# Refining a nanobody against an archaeal DUF4258 protein

The nanobody in this study covered a patch of loops, strands and helix on an archaeal DUF4258 domain-containing protein. The patch mixed aromatic and aliphatic side chains with polar and charged ones.

Target sequence: MVVEGHLIKKKMKINDFLDYVKNYDNDSIECTKHTFFRFSDKQINDWMNCEKVKTYIKGNIPLFIGEQNNGCYAVFYQFEQKKAIKIIVDVKPEKIKIVTLYVVDKKSIPKKIK

Starting nanobody: QVKLEESGGGLVQAGGSLRLSCAASGRISSISMMGWFRQTPGKERELVAAIYLYTPVTHYADSVKGRFTISRDNAKSTVYLQMNSLKPEDTAVYYCAALNLSEVKTYWGPGTQVTVSS

Modelled complex:
């Protein structure tokens, strides 16, 4: 099940997210069967897998983080000049699930959220 | 389209060093990652080192950590692999590669031979 298309209702502070992921050990961040659904090509597997995405999230600073109406967070990273990678994460007290990721236009990143 | 040109391969004695270079040209604004893979006869190609072009994240194979360093030129789409403390088991054809994640496409260079003699 793909969770894209959910409305972003609330902004999350970047430092709160960074502190959260820094405190989780590698086994408490996990992928799902659907994480790479949009990138299930063999070529992506050669470059990127769950372990590499964990390293990417822990070693990178997002452009924007928003809480979706379903309780997941949409995390946007600079990826190319005009593109961002959008990573949907489900944050629980004991673990973080990387639900899915895909490339979007940077113009789709919300600019004004109350 | 992206074209990759490698240089710096060759023959070196164990314990020595080599520096590989890879220059990317063409539509390089769409490239997300660049890196080096290597392949020995009878084995599958493996990722040696990779670098994201828009963030400071790098990846290394466990077998090369501490010995190899990937880097890039800030002003150009050139990626380097500094290979120190070379071992005979590092002997392989090294391929420069570039990933366009948006199109799910990897571009490959022609490869350069690295041979480490004992």
């Amino acid at each position: 099940m793909v969770v894209e298309g959910h409305l972003i209702k609330k902004k999350m502070k970047i430092n709160d997210f960074l502190d959260y992921v820094k405190n989780y050990d590698n086994d408490s961040i996990e992928c799902t069967k659907h994480t790479f659904f949009r990138f299930s090509d063999k070529q992506i597997n050669d470059w990127m897998n769950c372990e590499k995405v964990k390293t990417y999230i822990k070693g990178n600073i997002p452009l924007f983080i928003g809480e979706q109406n379903n309780g997941c967070y949409a995390v946007f990273y600079q990826f190319e000049q005009k593109k961002a990678i959008k990573i949907i994460v489900d944050v629980k007290p004991e673990k973080i699930k990387i639900v899915t990721l895909y490339v979007v236009d940077k113009k789709s990143i919300p600019k004004k959220i109350k | 389209q992206v074209k990759l040109e490698e240089s710096g391969g060759g023959l070196v004695q164990a314990g020595g060093s080599l520096r590989l270079s890879c220059a990317a040209s063409g539509r390089i604004s769409s490239i997300s990652m660049m890196g080096w893979f290597r392949q020995t006869p009878g084995k599958e190609r493996e990722l040696v080192a990779a670098i994201y072009l828009y963030t400071p994240v790098t990846h290394y194979a466990d077998s090369v950590k501490g010995r190899f360093t990937i880097s890039r030129d800030n002003a150009k789409s050139t990626v380097y692999l500094q290979m120190n403390s070379l071992k005979p088991e590092d002997t392989a054809v090294y391929y420069c590669a570039a990933l366009n994640l948006s199109e799910v496409k990897t571009y490959w260079g022609p490869g350069t031979q690295v041979t480490v003699s004992s």

Residues are numbered sequentially along each chain, not by an antibody scheme. All structures and binding effects here were computed, and only experiments could confirm them. Every variant was made from the current lead, initially the starting nanobody, and compared with it. Mutations always refer to the binder.

## 1. Positions 33, 54 and 99

The first variant changed methionine 33 to isoleucine, tyrosine 54 to arginine and leucine 99 to alanine. Met33 (CDR1) had rested on the target's Trp47, Tyr54 (CDR2) on its Phe79, Glu80 and Gln81, and Leu99 (CDR3) on its Ile44 and Trp47.

The predicted binding verdict was strongly unfavorable. No reliable complex emerged, perhaps because several hydrophobic contacts were disturbed at once.

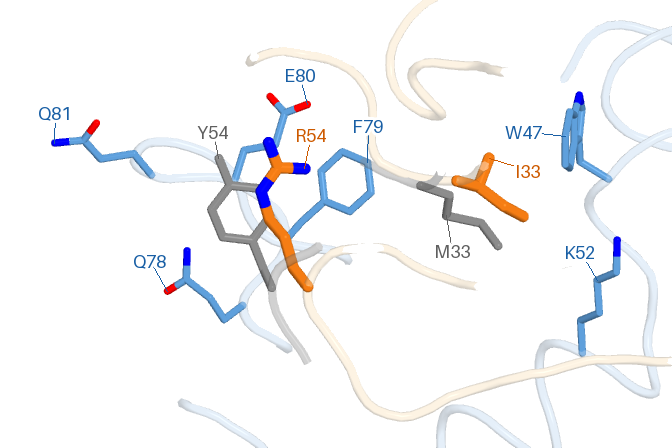
Tyrosine 54 to arginine and methionine 33 to isoleucine near the target's Trp47, Phe79, Glu80 and Gln81, with old side chains gray, new ones orange and target residues blue. These views use one predicted model apiece and draw its polar contacts as dashes; the description keeps to bonds found in a majority of the models.

## 2. Position 29

Serine 29 to phenylalanine altered a CDR1 residue with no consistent target contact.

With this mutation, the model suggested, the binder might well hold the target just as before. The ring found no steady partner, which probably explained the indifference, and the binder's Val104 lost touch with the target's Asp41. The lead stayed.

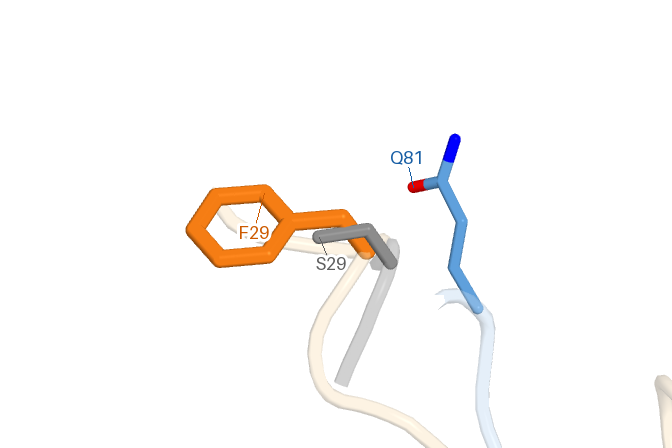
Serine 29 to phenylalanine, shown with the target's Gln81.

## 3. Positions 54, 102 and 105

Tyrosine 54 to lysine came with serine 102 to glutamate and lysine 105 to proline. Tyr54 had covered target residues Phe79 to Gln81. In CDR3, Ser102 had hydrogen-bonded to the target's Glu80, and Lys105 had grazed its Gln43.

The short version: much worse predicted binding. The binder could not be placed with confidence. Glutamate might have repelled Glu80, and proline might have distorted the loop.

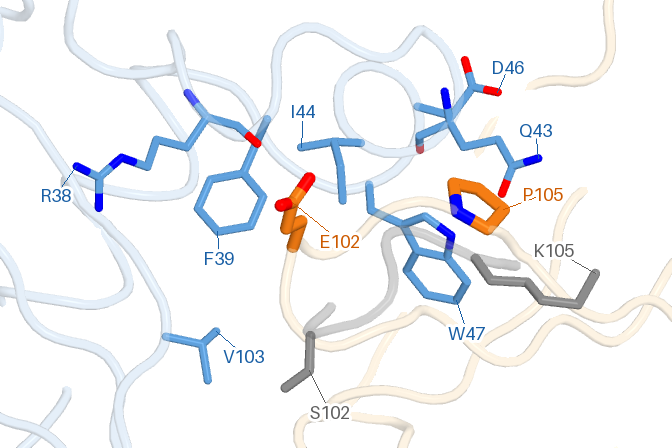
Serine 102 to glutamate and lysine 105 to proline, laid onto the lead's pose near the target's Gln43, Ile44 and Val103.

## 4. Positions 30, 54 and 102

This variant changed serine 30 to arginine, tyrosine 54 to aspartate and serine 102 to histidine. All three originals had met the target's Glu80: Ser30 (CDR1) faintly, Tyr54 with its neighbors Phe79 and Gln81, and Ser102 through a hydrogen bond.

The computed verdict was heavily unfavorable, with no dependable binding geometry. Trading an aromatic ring for an acid beside Glu80 was one plausible cause.

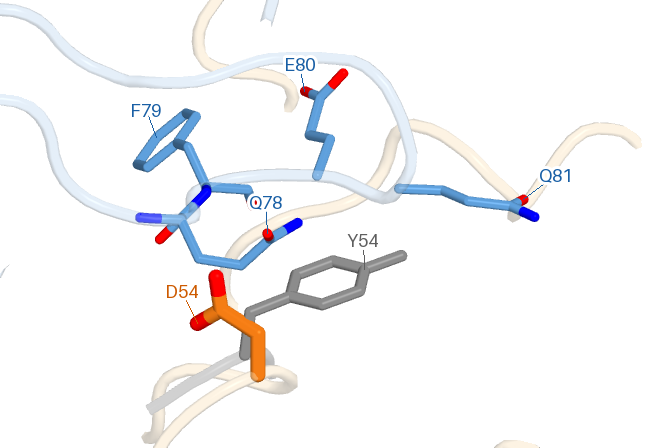
Tyrosine 54 to aspartate, overlaid on the lead's pose beside the target's Phe79, Glu80 and Gln81.

## 5. Positions 34 and 35

Methionine 34 to valine and glycine 35 to tryptophan altered CDR1 residues that had only brushed the target's Trp47.

With this pair, the binder was expected to bind far less avidly, and its placement became uncertain. A bulky indole replacing glycine could have crowded Trp47 or the nanobody's own fold.

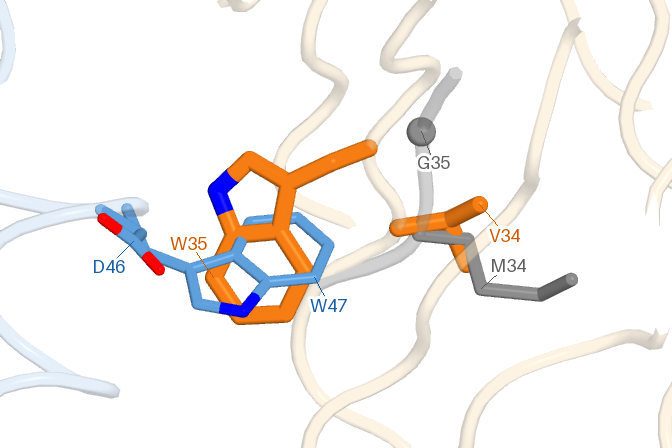
Glycine 35 to tryptophan and methionine 34 to valine, laid onto the lead's pose near the target's Asp46 and Trp47.

## 6. Positions 97, 98 and 102

In CDR3, alanine 97 to isoleucine and alanine 98 to isoleucine accompanied serine 102 to valine. Ala97 had lain against the target's Trp47, Ala98 had skimmed it, and Ser102 had bonded to the target's Glu80.

In brief, predicted binding was much worse, and no convincing complex formed. Valine lacked serine's hydroxyl, and the isoleucines may have been too large.

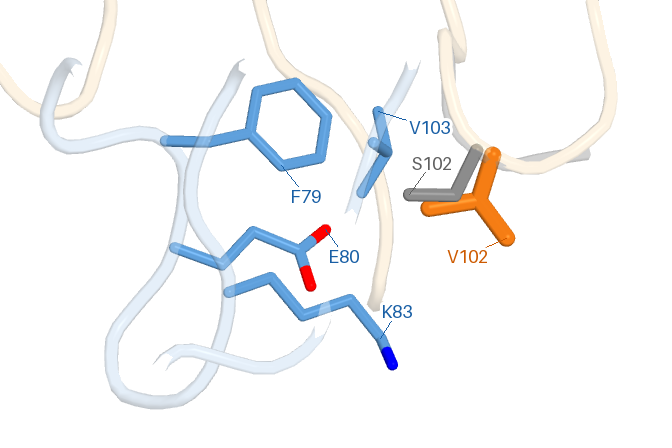
Serine 102 to valine near the target's Phe79, Glu80 and Lys83.

## 7. Positions 30 and 99

Serine 30 to leucine was paired with leucine 99 to isoleucine. Ser30 had lightly touched the target's Glu80, while Leu99 had nestled against its Ile44 and Trp47.

The modelled verdict was sharply unfavorable, leaving the binding mode unresolved. Isoleucine's branch near the backbone may have fitted poorly, though Leu30 could equally have been responsible.

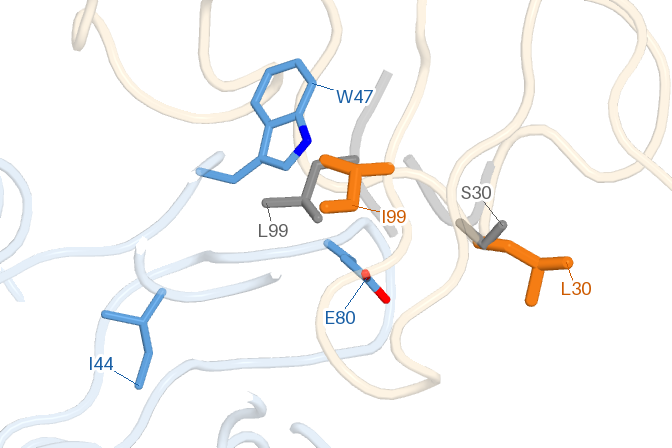
Leucine 99 to isoleucine and serine 30 to leucine, with the target's Ile44, Trp47 and Glu80.

## 8. Positions 54 and 101

Tyrosine 54 to methionine joined leucine 101 to arginine. Tyr54 had spanned target residues Phe79 to Gln81, and Leu101 (CDR3) had sat among the target's Phe39, Ile44, Phe79 and Val103.

With these mutations, the binder was predicted to bind far less avidly. No trustworthy arrangement was found, possibly because arginine brought a charge into a hydrophobic cluster.

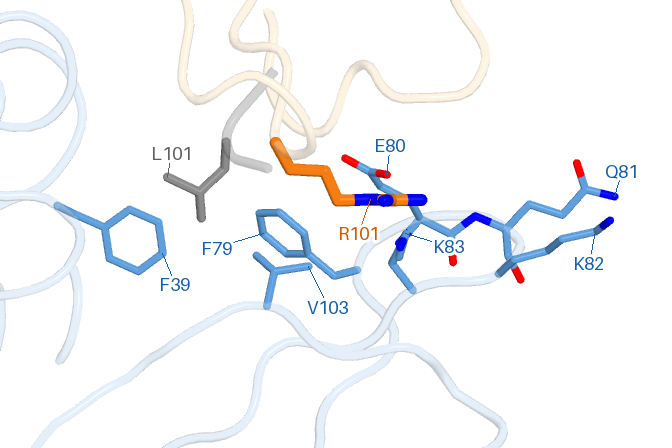
Leucine 101 to arginine, overlaid on the lead's pose near the target's Phe39, Phe79 and Val103.

## 9. Position 32

Serine 32 to isoleucine replaced a CDR1 residue that had touched the target's Phe79 and hydrogen-bonded to its Glu80.

The short version: likely much worse binding, with no credible modelled complex. This lone mutation suggested that the spot beside Glu80 needed something small or polar.

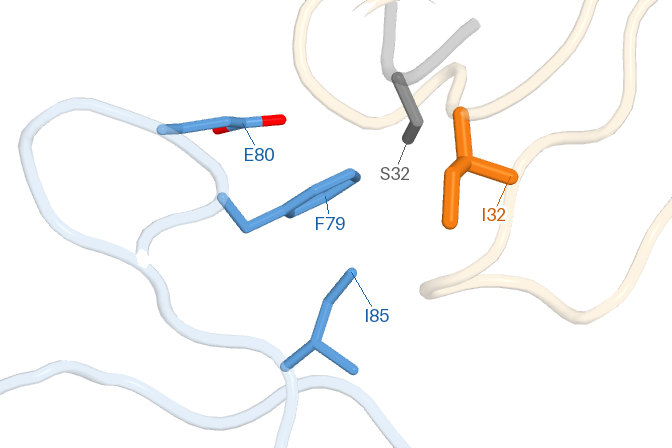
Serine 32 to isoleucine beside the target's Phe79 and Glu80.

## 10. Positions 29, 101 and 104

This variant combined serine 29 to phenylalanine, leucine 101 to methionine and valine 104 to arginine. Ser29 had lacked a steady partner, Leu101 had occupied the target's hydrophobic cluster, and Val104 (CDR3) had touched the target's Asp41 and Ile44.

The predicted verdict was strongly favorable, and this became the current lead. Met101 kept leucine's contacts and added a backbone hydrogen bond to the target's Glu80, Arg104 bonded to the backbone of its Arg38, and Phe29 grazed its Gln81. The binder's Ser32 lost its bond to Glu80, while its Thr106 now bonded to the target's Gln43 backbone instead of through its own.

Since Phe29 alone had been neutral, flexible methionine and long-reaching arginine were likelier contributors, but their effects could not be separated.

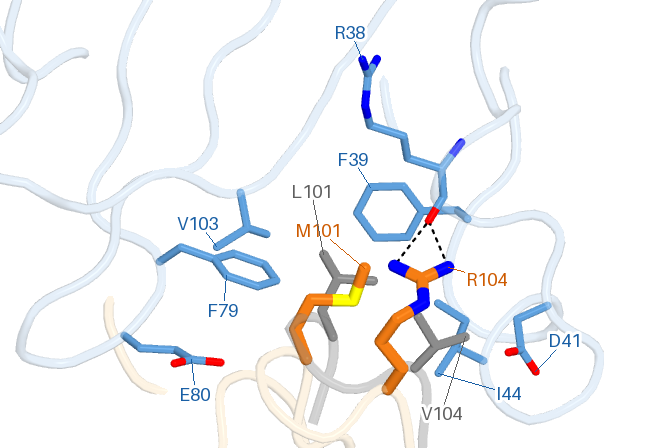
Leucine 101 to methionine and valine 104 to arginine, with the target's Arg38, Phe39, Ile44, Phe79 and Glu80.

## 11. Position 33

Methionine 33 to leucine changed a residue resting on the target's Trp47.

With leucine, the prediction was less avid binding. Leu33 kept Trp47 and reached the target's Phe79, but the binder's Tyr52 lost contact with the target's Met48. The branched side chain may have nudged its neighbors out of place.

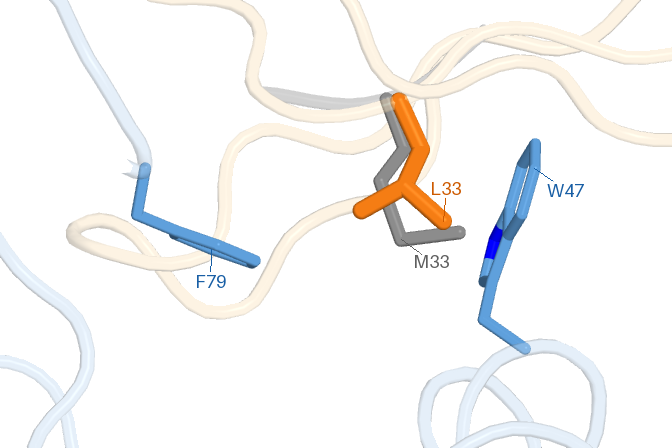
Methionine 33 to leucine near the target's Trp47 and Phe79.

## 12. Positions 28 and 100

Isoleucine 28 to threonine (CDR1) and asparagine 100 to serine (CDR3) changed residues without lasting target contacts.

Put briefly, predicted binding improved, and both mutations entered the current lead. Thr28 stayed clear of the target, Ser100 brushed its Glu80, and the binder's Tyr54 gained a hydrogen bond to the target's Gln81 backbone. The benefit may have come indirectly, through loop shape.

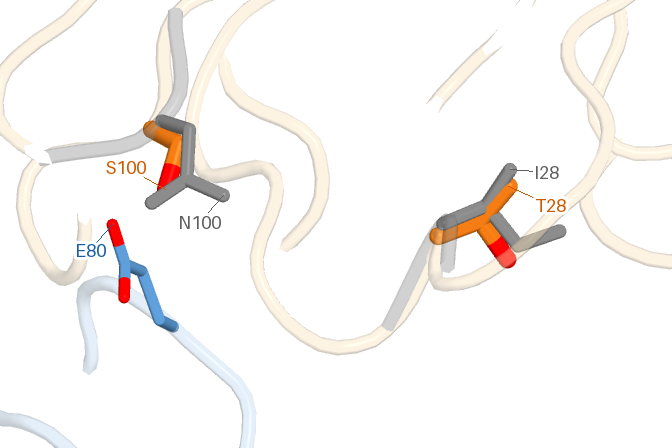
Asparagine 100 to serine and isoleucine 28 to threonine, shown with the target's Glu80.

## 13. Positions 30, 32 and 33

CDR1 received serine 30 to histidine, serine 32 to methionine and methionine 33 to valine. Ser30 had skimmed the target's Glu80, Ser32 had lain against its Phe79 and Glu80, and Met33 against its Trp47.

The computed verdict was very unfavorable, and the model could not settle on a complex. Crowding at position 32 would have fitted the earlier isoleucine result, though the other mutations could have contributed.

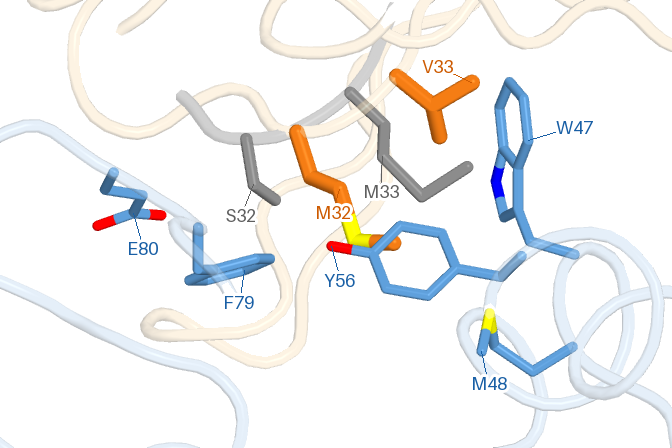
Serine 32 to methionine and methionine 33 to valine near the target's Trp47, Phe79 and Glu80.

## 14. Position 52

Tyrosine 52 to valine removed a CDR2 ring that had bridged the target's Met48, Tyr56 and Phe79.

With valine, the binder was expected to bind far less avidly. Val52 retained only Tyr56. The binder's Met33 picked up Phe79, while its Val57 lost the target's Gly59. Valine was apparently too short to span the site.

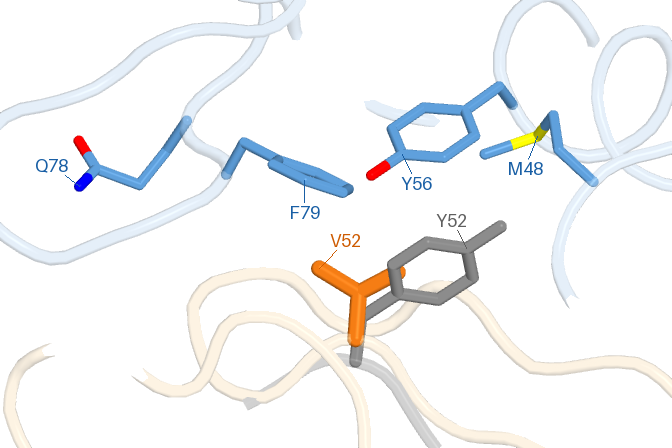
Tyrosine 52 to valine, with the target's Met48, Tyr56 and Phe79.

## 15. Positions 99, 101 and 106

CDR3 received leucine 99 to phenylalanine, methionine 101 to leucine and threonine 106 to valine. Leu99 had touched the target's Ile44 and Trp47, Met101 had filled its hydrophobic cluster, and Thr106 had hydrogen-bonded to its Trp47 and Gln43 backbone.

The short version: worse predicted binding. Phe99 added the target's Met48, and Leu101 exchanged Ile44 for the target's Met48 and Ile85. Val106 still touched Gln43 and Trp47 but without hydrogen bonds, and the binder's Ala50 left Trp47. The extra nonpolar contact perhaps failed to repay the lost hydroxyl.

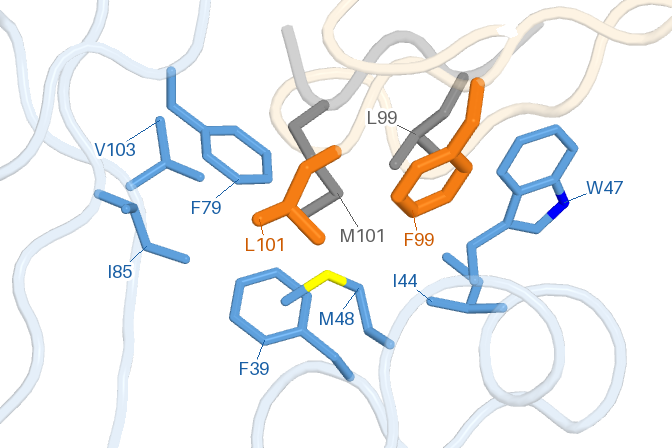
Methionine 101 to leucine and leucine 99 to phenylalanine among the target's Ile44, Trp47, Met48 and Phe79.

## 16. Position 50

Alanine 50 to isoleucine enlarged a CDR2 residue lying against the target's Trp47.

The modelled verdict was unfavorable. Ile50 kept Trp47 and reached the target's Lys52, but the binder's His59, Leu99 and Thr106 lost their respective links to the target's Thr55, Ile44 and Gln43 backbone. The added bulk probably wedged the surfaces apart.

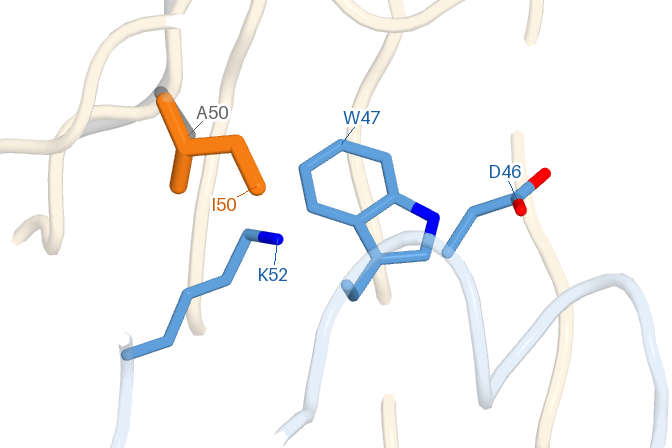
Alanine 50 to isoleucine near the target's Trp47 and Lys52.

## 17. Position 55

Threonine 55 to glycine removed a CDR2 side chain that had leaned on the target's Asn60.

With glycine, the binder was predicted to bind more avidly, and the variant became the current lead. Gly55 only grazed Asn60, so contacts did not explain the gain. Glycine's backbone freedom may have eased the CDR2 turn.

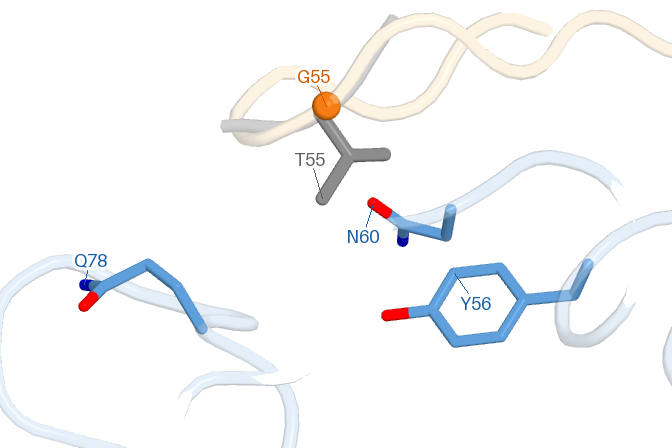
Threonine 55 to glycine near the target's Tyr56 and Asn60.

## 18. Positions 29, 100 and 101

Phenylalanine 29 to serine, serine 100 to asparagine and methionine 101 to leucine restored starting residues. By now Phe29 had settled against the target's Gln81, sharing a backbone hydrogen bond. Ser100 had brushed the target's Glu80, and Met101 had bonded to it from within the hydrophobic cluster.

In short, predicted binding was much worse. Positions 29 and 101 lost those hydrogen bonds, and Leu101 lost the target's Phe39. The binder's Ser32, Tyr52 and Leu99 also shed contacts, although its Thr106 gained a backbone bond to the target's Gln43. The replaced residues seemed to matter as a group, with individual shares unknown.

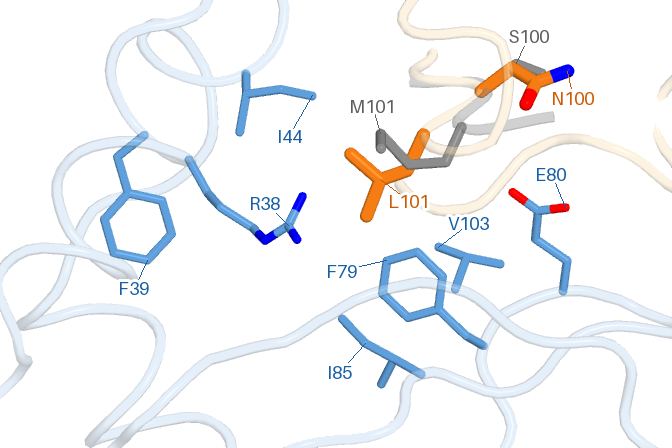
Methionine 101 to leucine and serine 100 to asparagine, with the target's Phe39, Ile44, Phe79 and Glu80.

## 19. Positions 52 and 97

Tyrosine 52 to arginine came with alanine 97 to arginine. Tyr52 had bridged the target's Met48, Tyr56 and Phe79, and Ala97 had abutted its Trp47.

The predicted verdict was strongly unfavorable, with no well-defined complex. Long, charged side chains probably suited these nonpolar sites poorly.

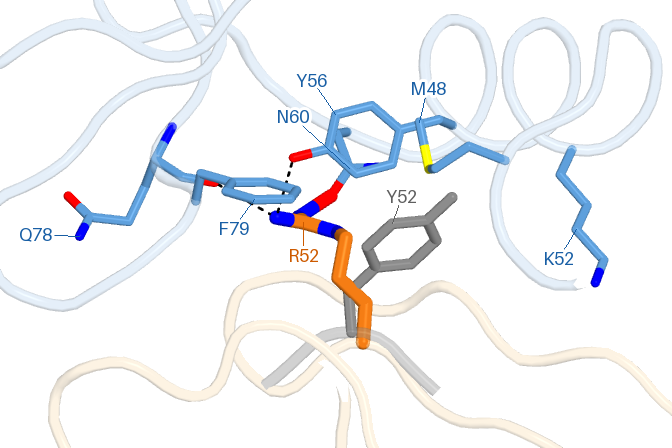
Tyrosine 52 to arginine near the target's Met48, Tyr56 and Phe79.

## What the predictions favored

Variant 17 was the best design, with a confidently modelled interface and far better predicted binding than the start. It carried Thr28, Phe29, Gly55, Ser100, Met101 and Arg104.

Final nanobody: QVKLEESGGGLVQAGGSLRLSCAASGRTFSISMMGWFRQTPGKERELVAAIYLYGPVTHYADSVKGRFTISRDNAKSTVYLQMNSLKPEDTAVYYCAALSMSERKTYWGPGTQVTVSS

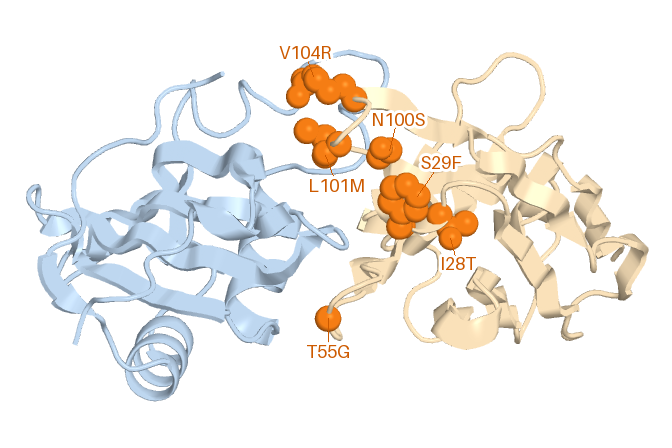
The final complex, with the target pale blue, the binder pale orange and side chains that differ from the start as orange spheres.

The predictions favored a close fit around the target's Trp47, supplied by the binder's Met33, framework Phe37, small Ala50 and Ala97, Leu99 and hydrogen-bonding Thr106. Around the target's Phe79, they favored the binder's aromatic Tyr52 and Tyr54, with flexible Met101 reaching into the neighboring hydrophobic cluster.

The target's Glu80 was best met by small serines at binder positions 32 and 102. At the rim, the binder's Phe29 lay against the target's Gln81, its Arg104 reached the target's Arg38 backbone, and glycine was preferred at binder position 55.

Single mutations argued against bulk at binder positions 32 and 50, leucine at 33 and a short side chain at 52. Combined mutations warned, less specifically, against replacing Tyr54 or Ser102 and against putting charges into the nonpolar center.